Interviewer: The target is the RRM domain of human SR-related and CTD-associated factor 4: TTLWVGQLDKRTTQQDVASLLEEFGPIESINMIPPRGCAYIVMVHRQDAYRALQKLSRGNYKVNQKSIKIAWALN

The starting antibody Fv has a heavy chain (HC) and a light chain (LC), each numbered sequentially: VH: QVQLVQSGAEVKKPGASVKVSCKAFGYTFLEVDMHWVRQAPGQGLEWVGWIGGFSGKPNYAQKFQGRVTMTRDTSISTAYMELSRLRSDDTAVYYCARLTRDDGLYWIWGQGTMVTVSS VL: DIQMTQSPSSVSASVGDRVTIACRASESVDDRLNWYQQRPGKAPQLLIYAASNLKSGVPSRFSGSGSGTDFTLTINSLQPEDFATYYCQQEFDTRLTFGGGTKLEIK

Computed backbone of the complex, before any changes:
Amino acid sequence: TTLWVGQLDKRTTQQDVASLLEEFGPIESINMIPPRGCAYIVMVHRQDAYRALQKLSRGNYKVNQKSIKIAWALN
Amino acid sequence: QVQLVQSGAEVKKPGASVKVSCKAFGYTFLEVDMHWVRQAPGQGLEWVGWIGGFSGKPNYAQKFQGRVTMTRDTSISTAYMELSRLRSDDTAVYYCARLTRDDGLYWIWGQGTMVTVSS
Amino acid sequence: DIQMTQSPSSVSASVGDRVTIACRASESVDDRLNWYQQRPGKAPQLLIYAASNLKSGVPSRFSGSGSGTDFTLTINSLQPEDFATYYCQQEFDTRLTFGGGTKLEIK
Repeated sequence: TTLWVGQLDKRTTQQDVASLLEEFGPIESINMIPPRGCAYIVMVHRQDAYRALQKLSRGNYKVNQKSIKIAWALN
Repeated sequence: QVQLVQSGAEVKKPGASVKVSCKAFGYTFLEVDMHWVRQAPGQGLEWVGWIGGFSGKPNYAQKFQGRVTMTRDTSISTAYMELSRLRSDDTAVYYCARLTRDDGLYWIWGQGTMVTVSS
Repeated sequence: DIQMTQSPSSVSASVGDRVTIACRASESVDDRLNWYQQRPGKAPQLLIYAASNLKSGVPSRFSGSGSGTDFTLTINSLQPEDFATYYCQQEFDTRLTFGGGTKLEIK
């Protein structure tokens, strides 16, 4: 299960995205897509991805002072 | 296969600091979190904190907040844990541990580093 | 934090006995529960991961079961080398927590 995080500021790094998600569990991979302002993240455990989505989609979370969106990646 | 090799035993006086190293052998150092766990003589296992494999950001157990620093040097595949303002109840074996994906998802541990704090 | 409660704290048994050790989590950890064996003076050694999976090289007399909050480690036909301390550990939360340990002693 792959998470999509969008509306990323141009300055947002892989480390910033990792900091956002690593509290929910270990990260398998991060694929930053700078031209589209988004990243795809695979968590090692499916349940961690689910918890991250539930928590981060309910709040007004920001990275580099810009509100982010989170969703399941389309595949 | 991945192995974790820790620095040798240390004897310290109260008030001093100690820095324990944990070197990973094998591949895939940068993408896996490194945890630190300690065990006082005759006691159970106590989690100290971890440093993120992707972020390099540490997270500490509340008990150690303000006294522990976890860092890493990715160029030599080594993680560090430094504990300051030592007191006698910090005497313990300190372990590093990480999750491996070789042949399943399971934890591997370093051999441990004995830190003795005595006057 | 997720608290892990192990019971019993110690058990006295004979070679050949069957021993069962329990571990209870304060909230669900799904199947993300590990069991370790620790001999005096040694680092913990993983026996079982994901509640029921034996690590390669671990004798088949060891088995684990459970999910959610209640887990057991079973040792069938106890051997002399099995006298050690056993710990459960959850990894559902990144802030790892361990059971208090169960010391298995020769009777």

All structures and binding effects here are computed, not measured.

What happens with HC G52E and F54I in CDR-H2, plus HC L105I in CDR-H3?

Designer: Predicted binding is greatly reduced, so the start remains the incumbent, our best design so far. Originally, HC Gly52 grazes target Glu22, HC Phe54 lies along target Ile27 through Ile30, and HC Leu105 rests against target Val44. The variant cannot be placed reliably. A new carboxylate might repel Glu22, but the three effects cannot be separated.

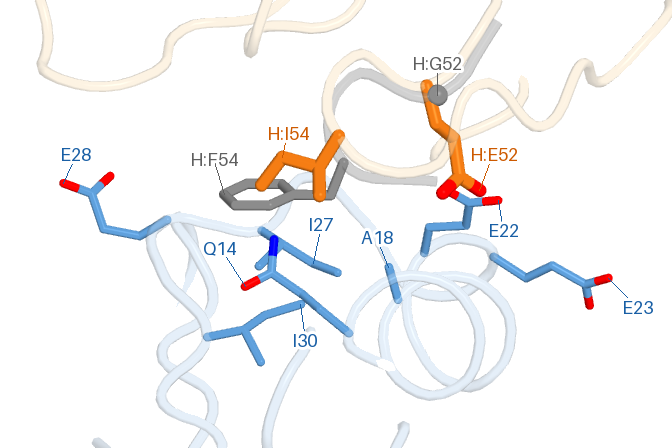
HC F54I and G52E are overlaid on the earlier pose near target Glu22, Ile27 and Ile30, with old side chains gray, new ones orange and target residues blue. Only one of the repeated predictions is pictured each time, with dashes for its possible hydrogen bonds; only those that persist from model to model count as bonds in the text.

Interviewer: What about HC D33P, in CDR-H1?

Designer: Predicted binding is improved, and this becomes the incumbent. HC Asp33 puts a negative charge near Glu22, on a target helix. Proline is neutral and only brushes that residue, while HC Lys57 gains a salt bridge to target Glu23. Relief of charge repulsion is a likely explanation.

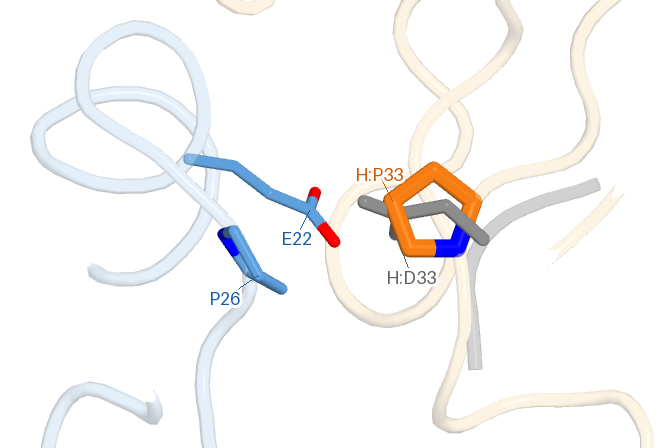
HC D33P is shown with target Glu22 and Pro26.

Interviewer: How does HC F54N fare?

Designer: It is predicted to be very harmful, so phenylalanine stays. The ring packs against target Gln14, Ile27, Glu28 and Ile30, and its backbone hydrogen-bonds to Glu22. With asparagine, no dependable binding arrangement emerges. A small polar amide probably cannot cover those isoleucines as an aromatic ring does.

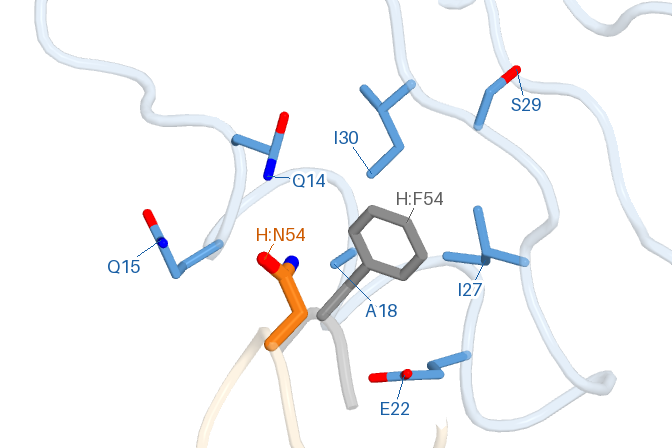
HC F54N is overlaid on the earlier pose beside target Gln14, Ile27 and Ile30.

Interviewer: And LC R32T in CDR-L1 with LC T94M in CDR-L3?

Designer: Together they sharply reduce predicted binding, and neither is kept. LC Arg32 packs against and hydrogen-bonds to target His45, and forms a salt bridge with Asp48. LC Thr94 hydrogen-bonds to the backbone of target Glu23. The new contacts are uncertain. Threonine cannot replace that salt bridge, though either change could be responsible.

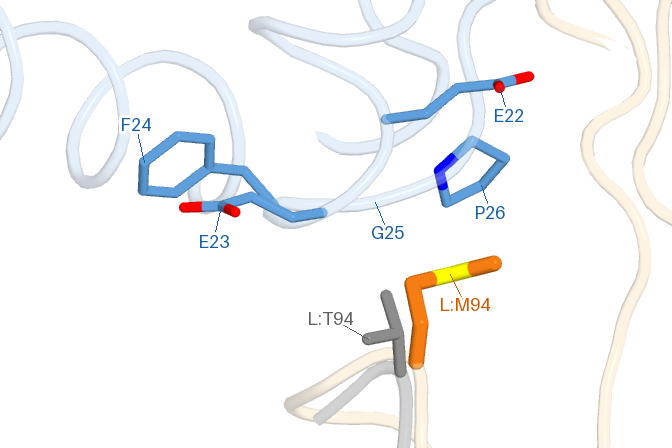
LC T94M appears beside target Glu22 through Pro26.

Interviewer: What does LC T94R do alone?

Designer: Predicted binding is greatly reduced, and the incumbent stands. The design has no trustworthy pose, so arginine's contacts are unknown. Its long side chain may fit poorly where threonine reaches the target's Glu23 backbone, despite the acidic residues nearby.

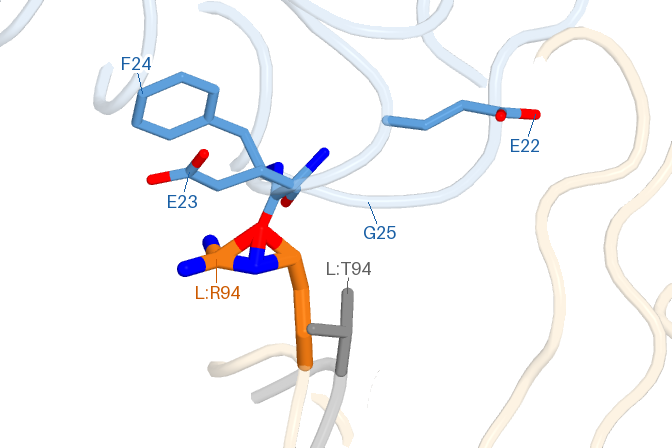
LC T94R is shown with target Glu22 through Gly25.

Interviewer: Suppose HC E31N, in CDR-H1, comes with HC F54W?

Designer: Predicted binding is greatly improved, and both enter the incumbent. HC Glu31 only skims target Ile27, and asparagine skims Ile27 and Glu22. HC Trp54 keeps the packing against target Gln14, Ile27 and Ile30 and the backbone bond to Glu22. It trades Glu28 for Ser29 and adds a hydrogen bond to the Ile27 backbone. The gain could come from the indole, from shedding negative charge near an acidic surface, or both.

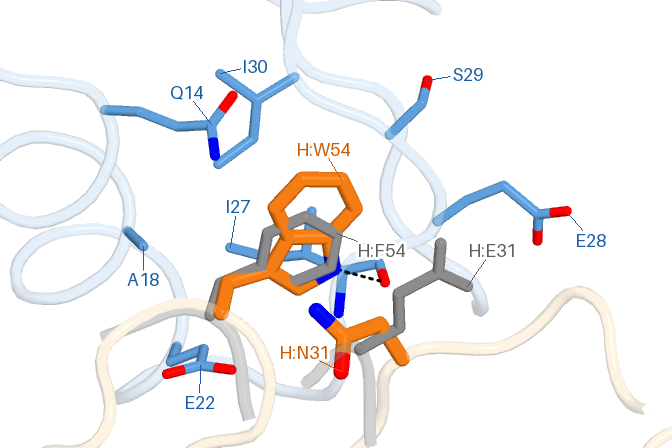
HC F54W and E31N appear with target Gln14, Glu22 and Ile27 through Ile30.

Interviewer: What follows from HC S55R in CDR-H2 and LC F92Y in CDR-L3?

Designer: The pair is predicted to be very harmful and is dropped. HC Ser55 nestles against the target helix at Ala18 and Ser19, hydrogen-bonding to Glu22 through both backbone and side chain. LC Phe92 lies against target Arg51 and bonds to it through its backbone. The variant's placement is unresolved. Arginine may crowd the helix, but tyrosine's part is unknown.

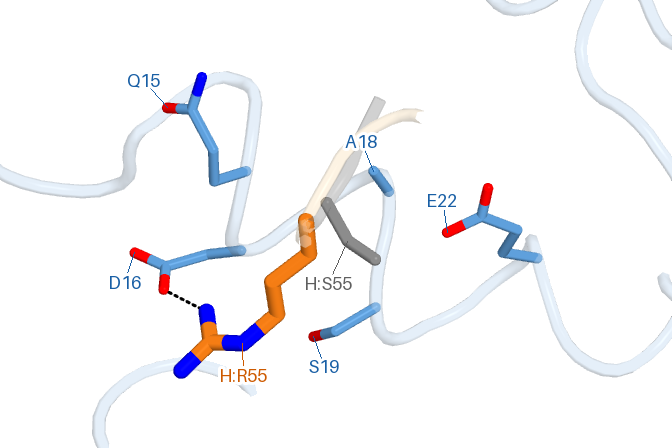
HC S55R is drawn near target Ala18, Ser19 and Glu22.

Interviewer: And HC N59D, in CDR-H2?

Designer: It strongly reduces predicted binding, so asparagine stays. HC Asn59 hydrogen-bonds to target Glu23, whereas aspartate makes no lasting contact. The shapes are similar, but a hydrogen-bond donor becomes a negative charge, which probably repels the glutamate.

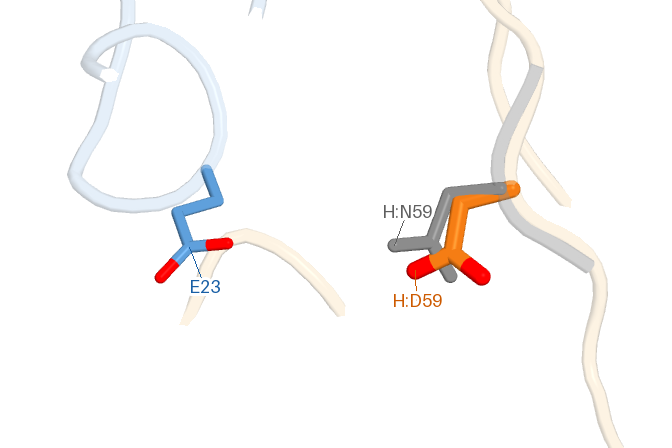
HC N59D is shown with target Glu23.

Interviewer: How about HC S55L with LC F92E?

Designer: Predicted binding is far below the incumbent's, and neither carries forward. No convincing pose emerges. Leucine lacks the hydroxyl that serine offers target Glu22, while glutamate removes the ring lying against target Arg51. Either loss could matter, and the possible charge pairing with Arg51 does not rescue the design.

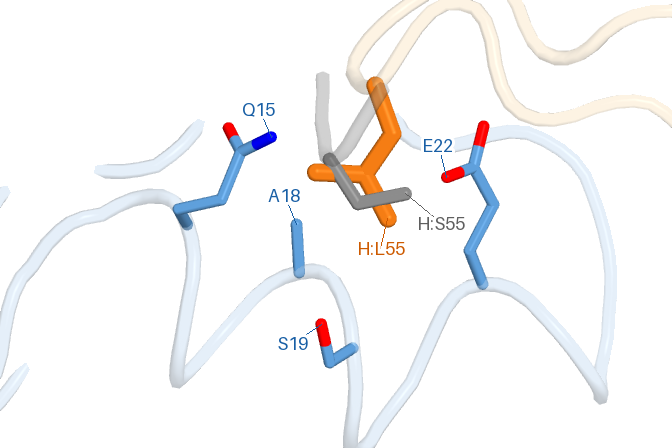
HC S55L appears beside target Gln15, Ala18, Ser19 and Glu22.

Interviewer: What does HC G52K do?

Designer: It is predicted to be very harmful, and glycine stays. Where glycine hardly reaches target Glu22, lysine packs against it and forms a salt bridge with Glu23. HC Trp54 also gains packing with target Glu22, and HC Ser55 a backbone bond to target Gln15. However, HC Val32 loses target Pro26 and HC Trp50 loses target Glu22. Making room for a side chain here seems to disturb the surrounding fit.

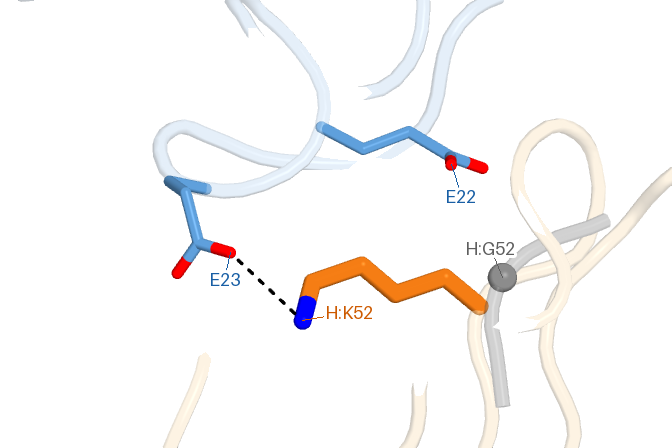
HC G52K is drawn with target Glu22 and Glu23.

Interviewer: And LC T94I?

Designer: Predicted binding is reduced, so it is set aside. In this incumbent, LC Thr94 only brushes target Glu22 through Gly25, while isoleucine settles against Gly25. That added packing does not explain the loss, though a small polar side chain may suit the nearby backbone better.

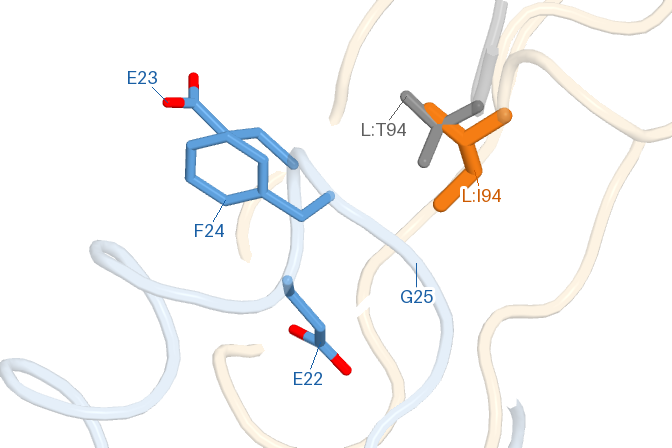
LC T94I appears alongside target Glu22 through Gly25.

Interviewer: What happens with HC L99W, in CDR-H3?

Designer: Predicted binding is greatly reduced, and leucine remains. HC Leu99 rests on Pro26 in a target loop. Tryptophan meets target His45 instead, and HC Val32 loses its own contact with Pro26. The bulky ring probably disrupts the fit around that proline.

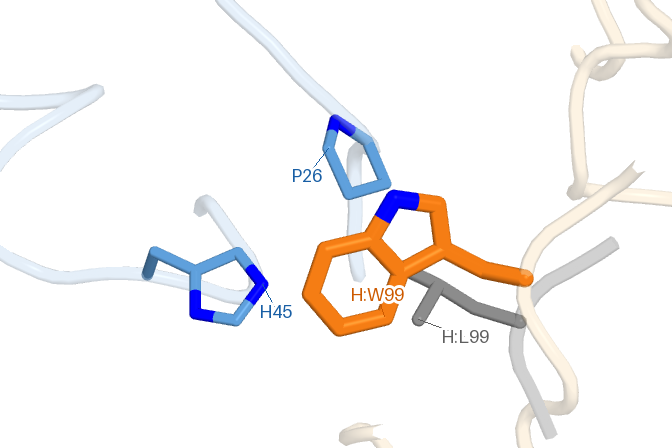
HC L99W is shown with target Pro26 and His45.

Interviewer: How do HC S55R, HC L99R and LC R32L fare together?

Designer: They are predicted to be very harmful, and none is kept. The original residues bond to target Glu22, cover Pro26 and pair with Asp48, respectively. The replacements cannot be positioned with confidence, and with three sites altered, no single change takes the blame.

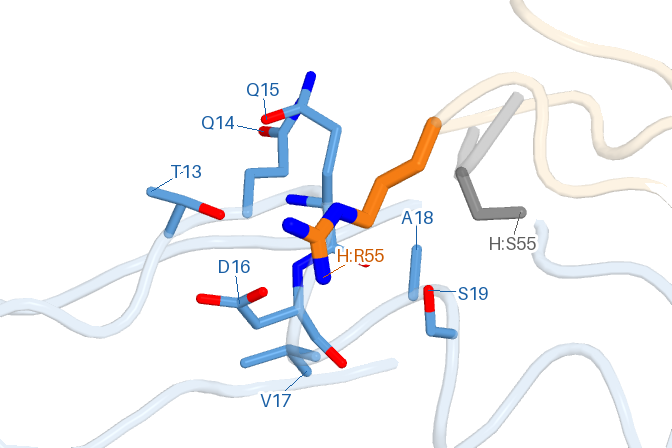
HC S55R is overlaid on the earlier pose beside target Thr13 through Ser19.

Interviewer: And HC G53R, in CDR-H2, with HC L105G?

Designer: This design sharply reduces predicted binding, leaving the incumbent in place. HC Gly53 bonds to target Glu22 through its backbone, and HC Leu105 covers target Val44. The new arrangement is uncertain. Arginine could distort its loop, while glycine removes a hydrophobic side chain, and either might be costly.

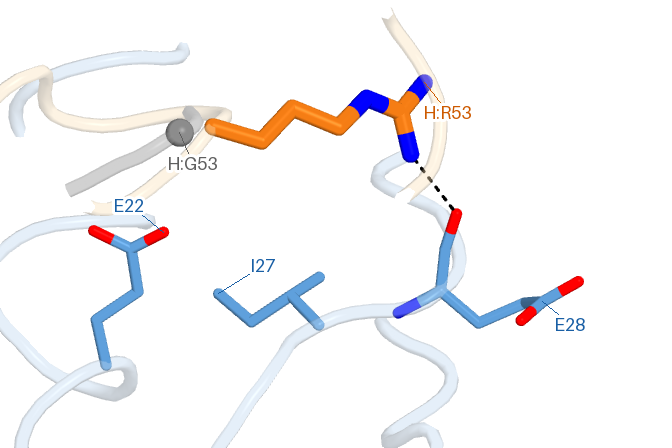
HC G53R is drawn near target Glu22, Ile27 and Glu28.

Interviewer: What about HC F29S and V32T in CDR-H1, plus HC W54F?

Designer: The combination is predicted to be helpful and becomes the incumbent. Neither residue at HC position 29 holds a target contact, and HC Thr32 packs against target Pro26 as valine does. HC Phe54 keeps target Glu22, Ile27 and Ile30 and picks up Glu28, but gives up Gln14, Ser29 and the bond to the Ile27 backbone. These contacts do not explain the gain, and the result does not establish which ring is better.

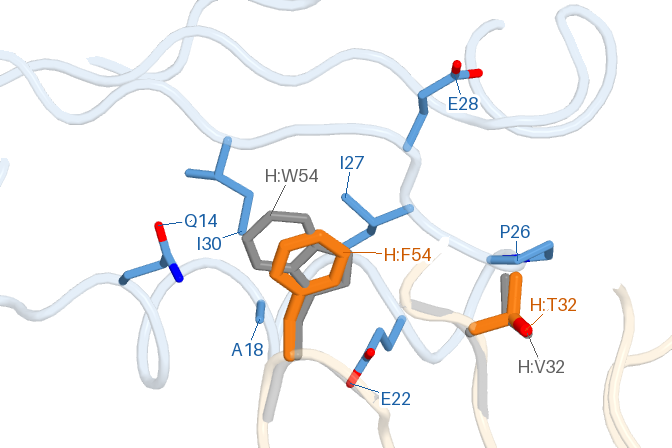
HC W54F and V32T appear with target Glu22, Pro26, Ile27, Glu28 and Ile30.

Interviewer: How does HC L30N, in CDR-H1, compare?

Designer: Predicted binding is reduced, so leucine stays. HC Leu30 leans on Glu28 in a target strand, while asparagine finds no stable partner. Glutamate has nonpolar carbons as well as a charged tip, and leucine may be covering them.

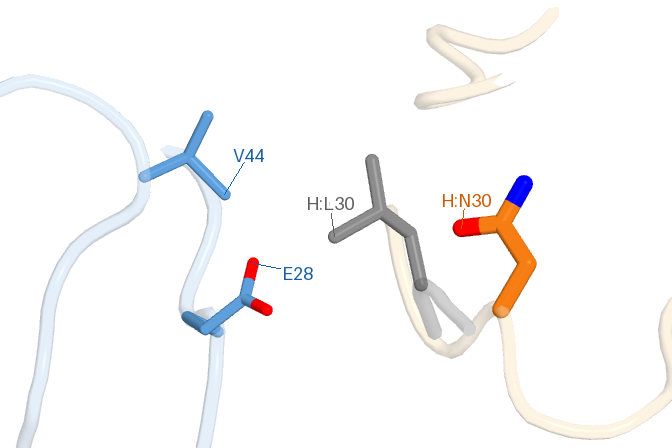
HC L30N is shown with target Glu28 and Val44.

Interviewer: And HC T32A?

Designer: Predicted binding is essentially unchanged, and the incumbent keeps threonine. Alanine loses the contact with target Pro26. HC Phe54 also loses its packing with target Glu28, and LC Arg32 its hydrogen bond to target Gln47. These contacts appear dispensable in this setting.

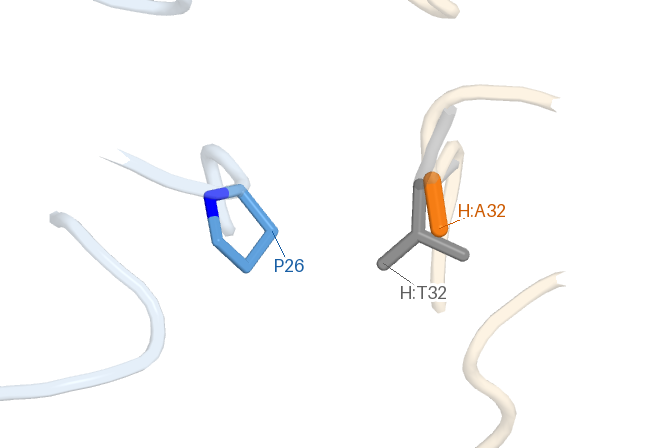
HC T32A is drawn beside target Pro26.

Interviewer: What does HC R101H, in CDR-H3, do?

Designer: It is predicted to be harmful, so arginine remains. HC Arg101 forms a salt bridge with target Glu28, whereas the shorter, mostly neutral histidine packs against Glu28 and Val44. HC Phe54 gains target Ser29, but HC Leu105 loses target Val44, and LC Arg32 and Phe92 lose their hydrogen bonds to target Gln47 and Arg51, respectively. The new packing apparently cannot repay the lost charge pair and other contacts.

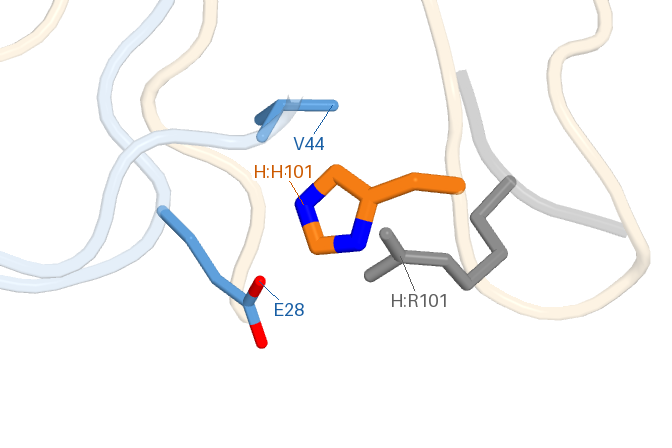
HC R101H appears with target Glu28 and Val44.

Interviewer: Which design is best overall?

Designer: It carries HC F29S, E31N, V32T and D33P, with HC position 54 back at phenylalanine and the LC unaltered. Its predicted binding is greatly improved over the start, and its interface is modelled with confidence: VH: QVQLVQSGAEVKKPGASVKVSCKAFGYTSLNTPMHWVRQAPGQGLEWVGWIGGFSGKPNYAQKFQGRVTMTRDTSISTAYMELSRLRSDDTAVYYCARLTRDDGLYWIWGQGTMVTVSS VL: DIQMTQSPSSVSASVGDRVTIACRASESVDDRLNWYQQRPGKAPQLLIYAASNLKSGVPSRFSGSGSGTDFTLTINSLQPEDFATYYCQQEFDTRLTFGGGTKLEIK

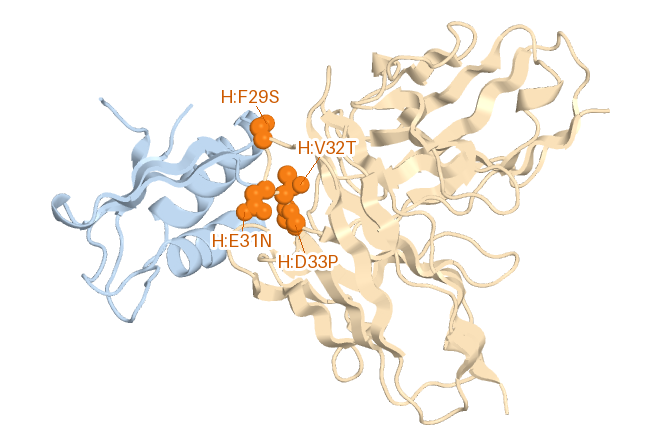
The whole final complex shows the target in pale blue and the binder in pale orange, with side chains that differ from the start as orange spheres.

Interviewer: What does this target want from a binder?

Designer: The predictions favor hydrogen-bond donors facing its acidic helix. Target Glu22 takes bonds from the backbone of HC Gly53 through Ser55 and the serine hydroxyl, with HC Trp50 packed alongside, while target Glu23 pairs with HC Asn59. They favor an aromatic ring at HC position 54 over target Ile27 and Ile30, and leucines at HC positions 30 and 99. HC Arg101 supplies the positive partner for target Glu28. HC Leu105, LC Arg32 and LC Phe92 engage target Val44, Asp48 and Arg51, respectively, although none is changed alone.

The predictions argue against acidic side chains at HC positions 33 and 59, and against enlarging HC Gly52, HC Leu99 or LC Thr94. Even beside this acidic surface, a positive charge seems useful only where it fits.